The target was a lipocalin-like domain-containing protein from Riemerella anatipestifer: MKKALLFFALSLATLGTFTSCSRDDDSTTVASNRYNVTGNWSFSEYKSDGVWKSMSILKYYINLNADGTYTTNYLGVKDSGTYTYDGKDLVVTKSNAYDPTHIRIISMEGNSAQVELFDPKNPSDKIEFKLVK

The starting binder was a nanobody (VHH): QVQLQESGGGLVQAGDSLRLSCAASGRLSSWMTMGWFRQAPGKEREFVAASGYRTDYADSVKGRFTISRNNAKNTVYLQMNSLKPEDTAVYYCVAALPGMPLSESDESDIDYWGQGTQVTVSS

Computed backbone of the complex, before any changes:
Amino acid sequence: MKKALLFFALSLATLGTFTSCSRDDDSTTVASNRYNVTGNWSFSEYKSDGVWKSMSILKYYINLNADGTYTTNYLGVKDSGTYTYDGKDLVVTKSNAYDPTHIRIISMEGNSAQVELFDPKNPSDKIEFKLVK
Amino acid sequence: QVQLQESGGGLVQAGDSLRLSCAASGRLSSWMTMGWFRQAPGKEREFVAASGYRTDYADSVKGRFTISRNNAKNTVYLQMNSLKPEDTAVYYCVAALPGMPLSESDESDIDYWGQGTQVTVSS
């Protein structure tokens, strides 16, 4: 009930992108500040109290597939689902959770990225990670 | 900087209940795992309970202790029922990165420690 209505609204928005039109819409959404987000990303560091700390011993990952699916073991629980990417933010929808996870890409250079997980209803409530692929 | 402050400790009789609270000050993300460790006299600190993506308990307290969290207040609680003399310890509130398996963590992997609150259970 709470998030189900939002999912339907998002689903209707994505219907407008069906490929009966090979228009510039798909081209323009690719054009600006798009990172290559696909790959098997390992969580290497997190930021705590202004200091970067290693987390690589936990062996957490998120694997982003080109078809818009993902797999992860984040939080020690293997999971999968779908994601969207708008050129700045990833929205990750877990198959067993009703709230999507929002990931903002702060920077990406080669096989390294700095991201933040945040709640769009309270964006100051965030946590920052470094990922490597 | 983030500070954790425990309250609710005290002296009780075996079989009694007690509720601990821990309030975080500063900017502690609700994504962080919060939990409890304890240290009995002459022993090392040991894991008690964690509240994060999943809830976890030490075997010695399962079924008797319940952890809960109010993210809006950055506060974690430990409801301790059916207390035993073996539960006598200083109880420490902790916070760590999301998904940290506190039950398997070294103390150095914990980002924040409270000052501790004494719980004494007399027989």

Residues are numbered sequentially along each chain, without an antibody numbering scheme. The site on the target combined aromatic and aliphatic side chains from strands (Y46, L117, I127, F129), loops (Y60, Y74, L75, V77) and a helix (L58) with polar residues including S48, D49, K53 and D125. All structures and binding effects were computed, and experiments might show otherwise. Each candidate was compared with the parent sequence, meaning the best design at that point.

Grafting Y53L/Y112L onto the starting sequence loosened its predicted grip. Binder Y53 in CDR2 had rested against target L75 and V77, while Y112 in CDR3 had hydrogen-bonded to target S48 and the D49 backbone. Leucine offers neither an aromatic face nor a hydroxyl, but the candidate could not be placed reliably, and the two effects were not separable.

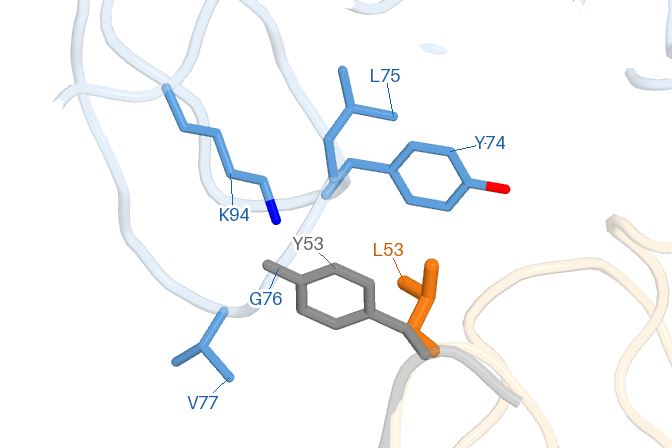
Y53L is shown near target Y74, L75 and V77, with the old side chain gray, the new one orange and target residues blue. Each close-up shows one of several predicted models, with close polar atoms joined by dashes; only those that persist from model to model count as bonds in the text.

Once R54N was introduced, the modelled interaction persisted essentially unaltered. Both arginine and asparagine at this CDR2 position only grazed target V77, suggesting that the positive charge contributed little. The substitution was not kept.

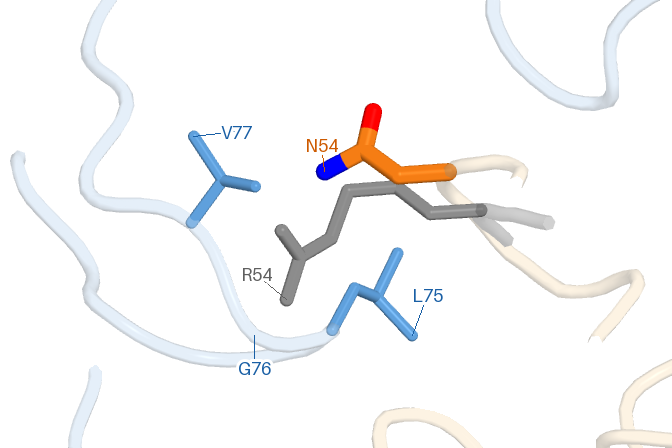
R54N is shown beside target L75, G76 and V77.

The binder was changed by P101D/Y112S, and predicted binding was impaired. Binder P101 had made only marginal contact with target Y60, although proline may have restrained CDR3. Serine at 112 retained a hydroxyl but probably lacked the reach of tyrosine toward target S48 and D49. No dependable binding geometry emerged to test either idea.

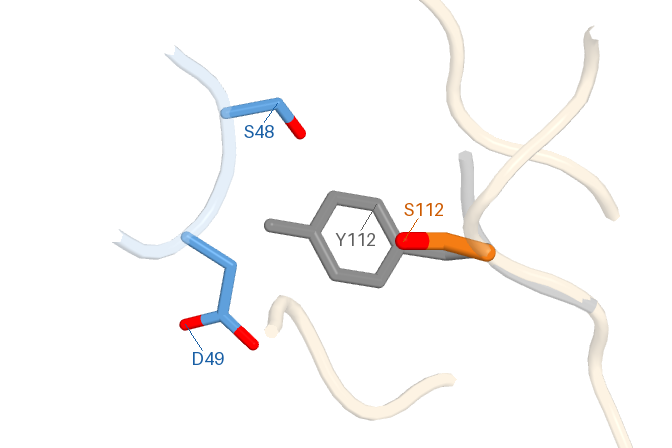
Y112S is superimposed on the parent's pose beside target S48 and D49.

Taken as a pair, W31Q/L97A appeared to favor binding strongly in the predictions. In CDR1, W31 had lain against target L117, F118, D125, K126 and I127 and hydrogen-bonded to the D125 backbone; Q31 instead bonded to target Y74. In CDR3, L97 had contacted target Y46, M55 and L58, whereas A97 kept only Y46. The binder shifted, bringing its V2 to target D49 and its M32 to target Y46, while its S29 lost hydrogen bonds to target D125 and K126. Smaller side chains may have let the loops settle more favorably, though neither substitution could be credited alone. This candidate became the parent sequence.

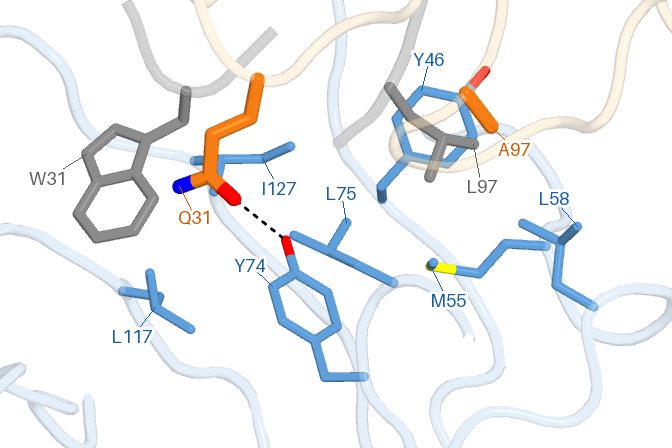
W31Q/L97A is shown among target Y46, M55, L58, Y74, L117 and I127.

Adding S29D/Q31E to the parent sequence weakened its computed hold. Binder S29 had contacted target I127, and Q31 had bonded to target Y74. In a different binding orientation, D29 hydrogen-bonded to target Y46 and S48 and formed a salt bridge with target K53, while E31 lay against target Y46, S48 and I127. The added negative charge may have drawn CDR1 toward a patch that CDR3 had already served.

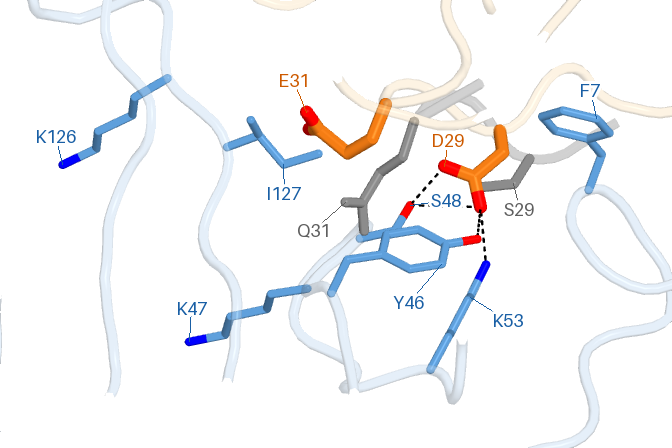
S29D/Q31E is shown near target Y46, S48, K53 and I127, with the parent overlaid on the new pose.

With G99D introduced, the predicted interaction weakened. Binder G99 had hydrogen-bonded through its backbone to target Y60. Aspartate also bonded to Y60 and packed against it and target L75, but the binder moved, losing the packing of its V2 and M32 and a backbone bond from its P98 to target Y60. Making room for a side chain here apparently cost more than it gained.

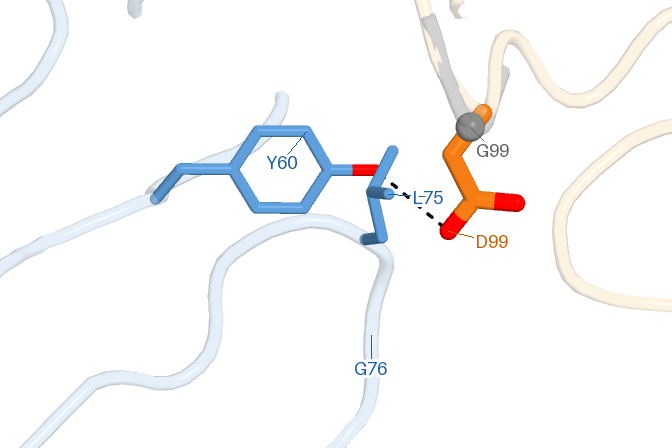
G99D is shown beside target Y60, L75 and G76.

The next candidate carried Y53L/P98T, and severe impairment of binding was predicted. Binder Y53 had covered target L75 and V77, while P98 had packed against target Y46 and I127 besides bonding to Y60. Both rings suited these largely nonpolar surfaces, and proline may also have fixed the loop's shape. The candidate had no reliable placement from which to read new contacts.

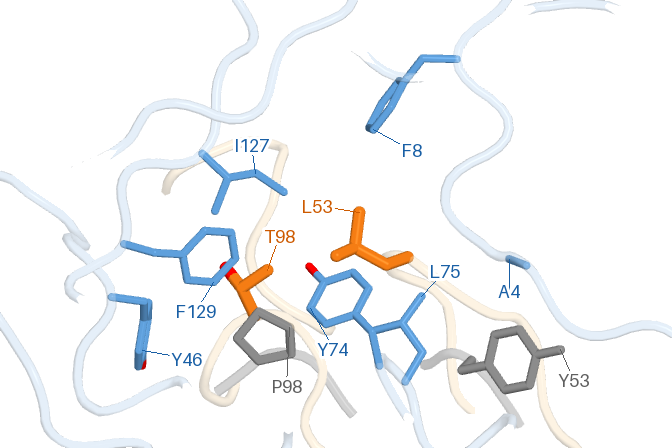
Y53L/P98T is shown with target Y46, Y74, L75, I127 and F129.

Taken together, S29D/Q31Y appeared to disfavor modelled binding strongly. In the parent's geometry, aspartate would put a charge near target I127 and acidic D125, and tyrosine would restore bulk where glutamine had bonded to target Y74. Either could have been responsible, since no well-defined complex was obtained.

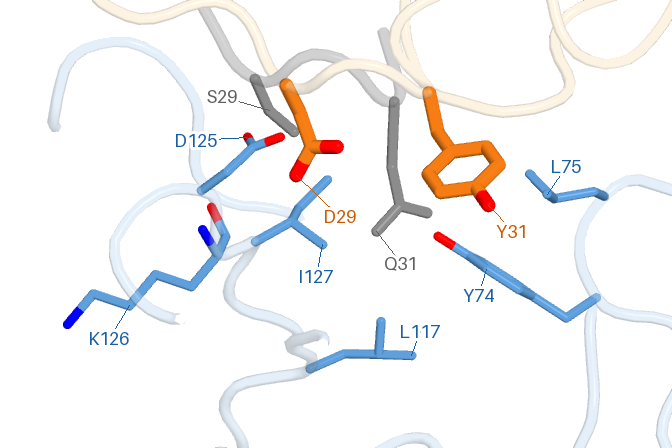
S29D/Q31Y is superimposed on the parent's pose near target Y74, L117, D125 and I127.

Grafting Y53S/P98S onto the parent sequence greatly loosened its expected grip, and the binding geometry became uncertain. Small polar serines presumably could not replace the nonpolar surface that binder Y53 had presented to target L75 and V77, or that P98 had presented to target Y46 and I127.

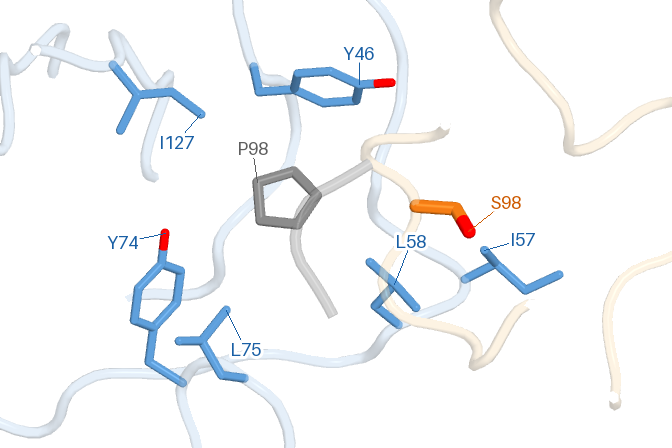
P98S is superimposed on the parent's pose among target Y46, L58, Y74 and I127.

Once S29A/Y53N was introduced, the computed interaction weakened sharply. Alanine removed the binder's hydroxyl beside target I127, and asparagine offered a polar amide to the hydrophobic target pair L75 and V77. Without a trustworthy model of the complex, the loss could not be apportioned.

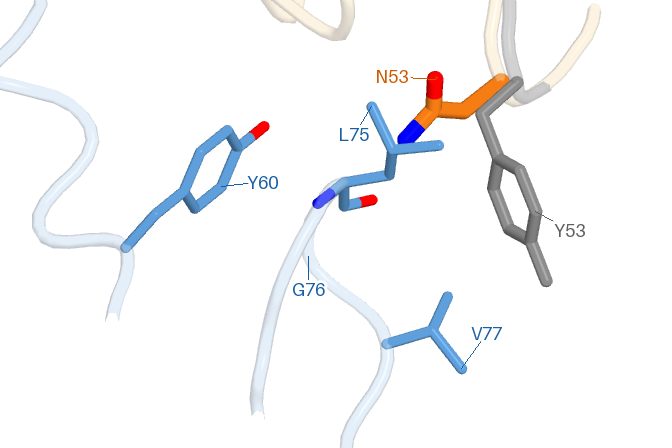
Y53N is superimposed on the parent's pose near target Y60, L75 and V77.

The binder was changed by S29V alone, and a large impairment of predicted binding followed. Serine had touched target I127, whereas valine found no stable partner. The binder shifted, and although its Y112 gained contact with target K53, the hydrogen bonds from its S30 to target D125 and from its Q31 to target Y74 disappeared. A branched nonpolar residue here seemed to dislodge its CDR1 neighbors.

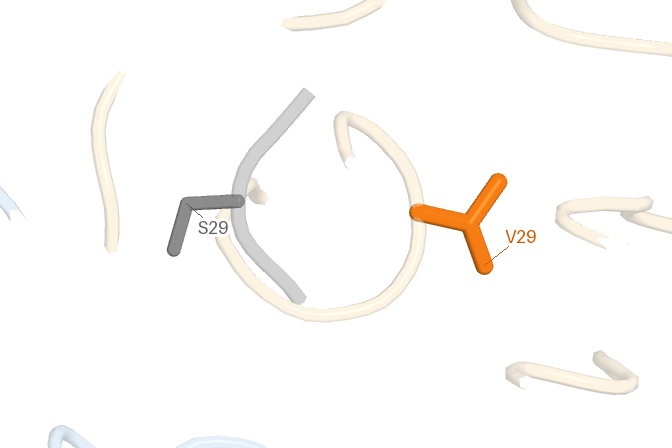
S29V is shown with the parent overlaid on the new pose and no target residue near enough to draw.

Taken on its own, G52Q appeared to favor binding in the model. Neither residue at this CDR2 position made steady contact with the target, yet binder Q31 gained packing against target L117 and I127, and binder P98 against target F129. The benefit was probably indirect, and the contacts did not reveal how it arose. G52Q joined W31Q/L97A in the parent sequence.

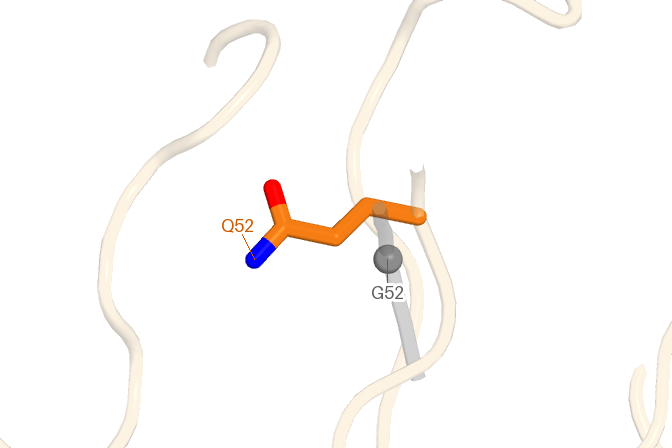
G52Q is shown with no target residue near enough to draw.

Placing M32V/Y112L on this parent greatly loosened its predicted hold. Binder M32 had reached target Y46, and Y112 had bonded to target S48 and D49; neither replacement maintained a contact. The binder shifted and also lost the salt bridge from its D111 to target K53, along with packing of its Q31 on target L117 and its P98 on target Y74. The shorter side chains plausibly fell short of their partners.

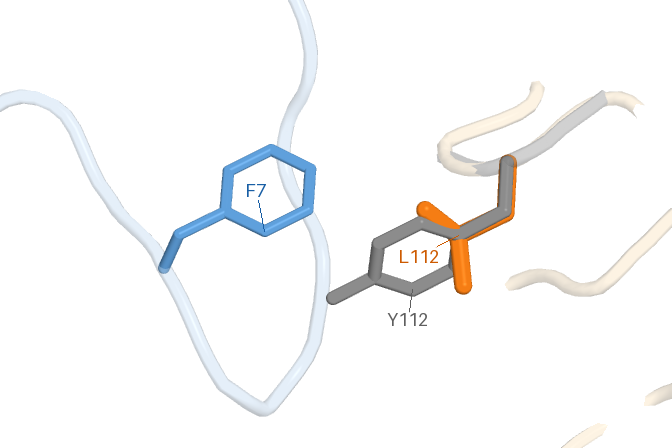
Y112L is shown with target F7, the parent being overlaid on the new pose.

After S30G/Y53I was introduced, the modelled interaction weakened. Glycine kept the backbone bond to target D125 but lacked serine's side-chain bond, while isoleucine contacted target L75 and Y98 instead of L75 and V77. Binder S29 and Q31 gained hydrogen bonds, which apparently did not offset these changes or the loss of the D111 salt bridge and some Q31 and P98 packing.

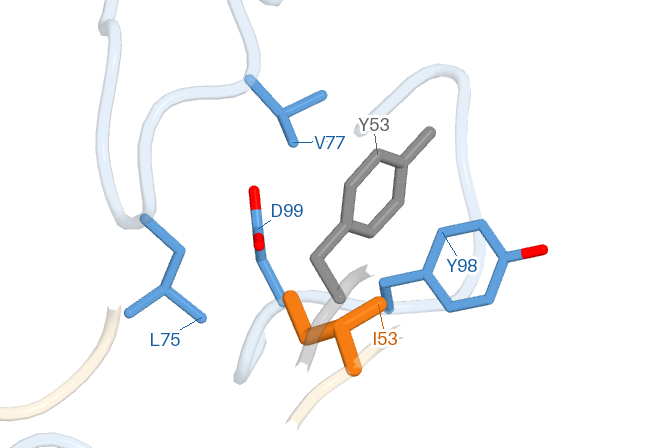
Y53I is shown beside target L75, V77, Y98 and D99.

The binder was altered by S30R/D111E, and computed binding was heavily impaired. Arginine lay against target D125 without forming a salt bridge, and both of serine's hydrogen bonds were lost. Glutamate preserved aspartate's contacts with target Y46 and K53 and added a bond to S48, while packing on target L117 and F129 was lost elsewhere. Position 30 seemed the likelier cause, although it was not isolated.

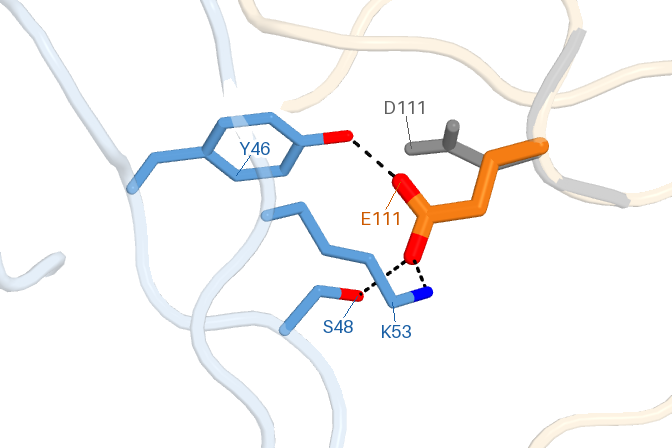
D111E is shown near target Y46, S48 and K53, with the parent overlaid on the new pose.

In combination, S30E/A97G appeared to disfavor predicted binding strongly. Binder E30 kept the backbone bond to target D125 but replaced a hydrogen-bond donor with a like charge. Glycine at 97 scarcely reached target Y46, against which alanine had packed. Binder S29 gained a bond to D125, and Q31 lost contact with target L117. Charge repulsion and the missing methyl group may both have contributed.

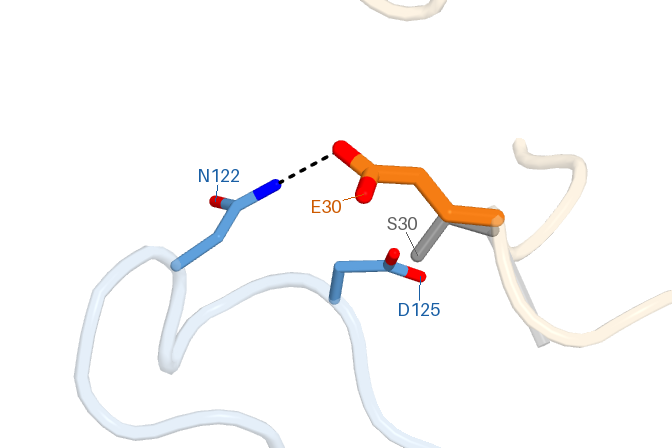
S30E is shown beside target N122 and D125.

The best design carried W31Q/G52Q/L97A, had a confidently modelled interface and was predicted to bind far better than the starting nanobody: QVQLQESGGGLVQAGDSLRLSCAASGRLSSQMTMGWFRQAPGKEREFVAASQYRTDYADSVKGRFTISRNNAKNTVYLQMNSLKPEDTAVYYCVAAAPGMPLSESDESDIDYWGQGTQVTVSS

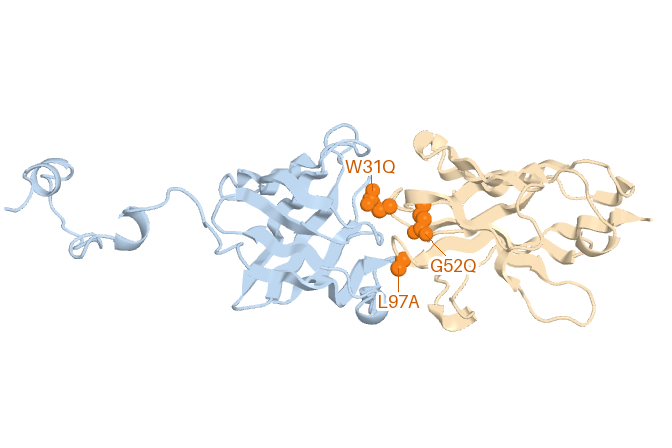
The whole complex is shown with the target pale blue, the binder pale orange and the W31Q/G52Q/L97A side chains as orange spheres.

Overall, the predictions favored compact packing on the target's nonpolar residues, supported by specific polar contacts. Binder M32, A97 and P98 met target Y46, with P98 extending to Y74, I127 and F129, while binder Y53 covered target L75 and V77 and binder M100 touched target L58. The polar anchors were a small hydroxyl at binder position 30 for target D125, an amide at 31 for Y74, the backbone of glycine 99 for Y60, a carboxylate at 111 for Y46 and K53, and a tyrosine at 112 for S48 and D49.

Single substitutions supported glutamine at binder position 52 and argued against valine at 29 and aspartate at 99. The remaining preferences rested on paired changes and were less certain. They favored Q31 with A97 over the bulkier originals, and disfavored acidic residues at positions 29 to 31, replacement of S30, trimming of M32 or A97, and loss of the rings of Y53, P98 and Y112.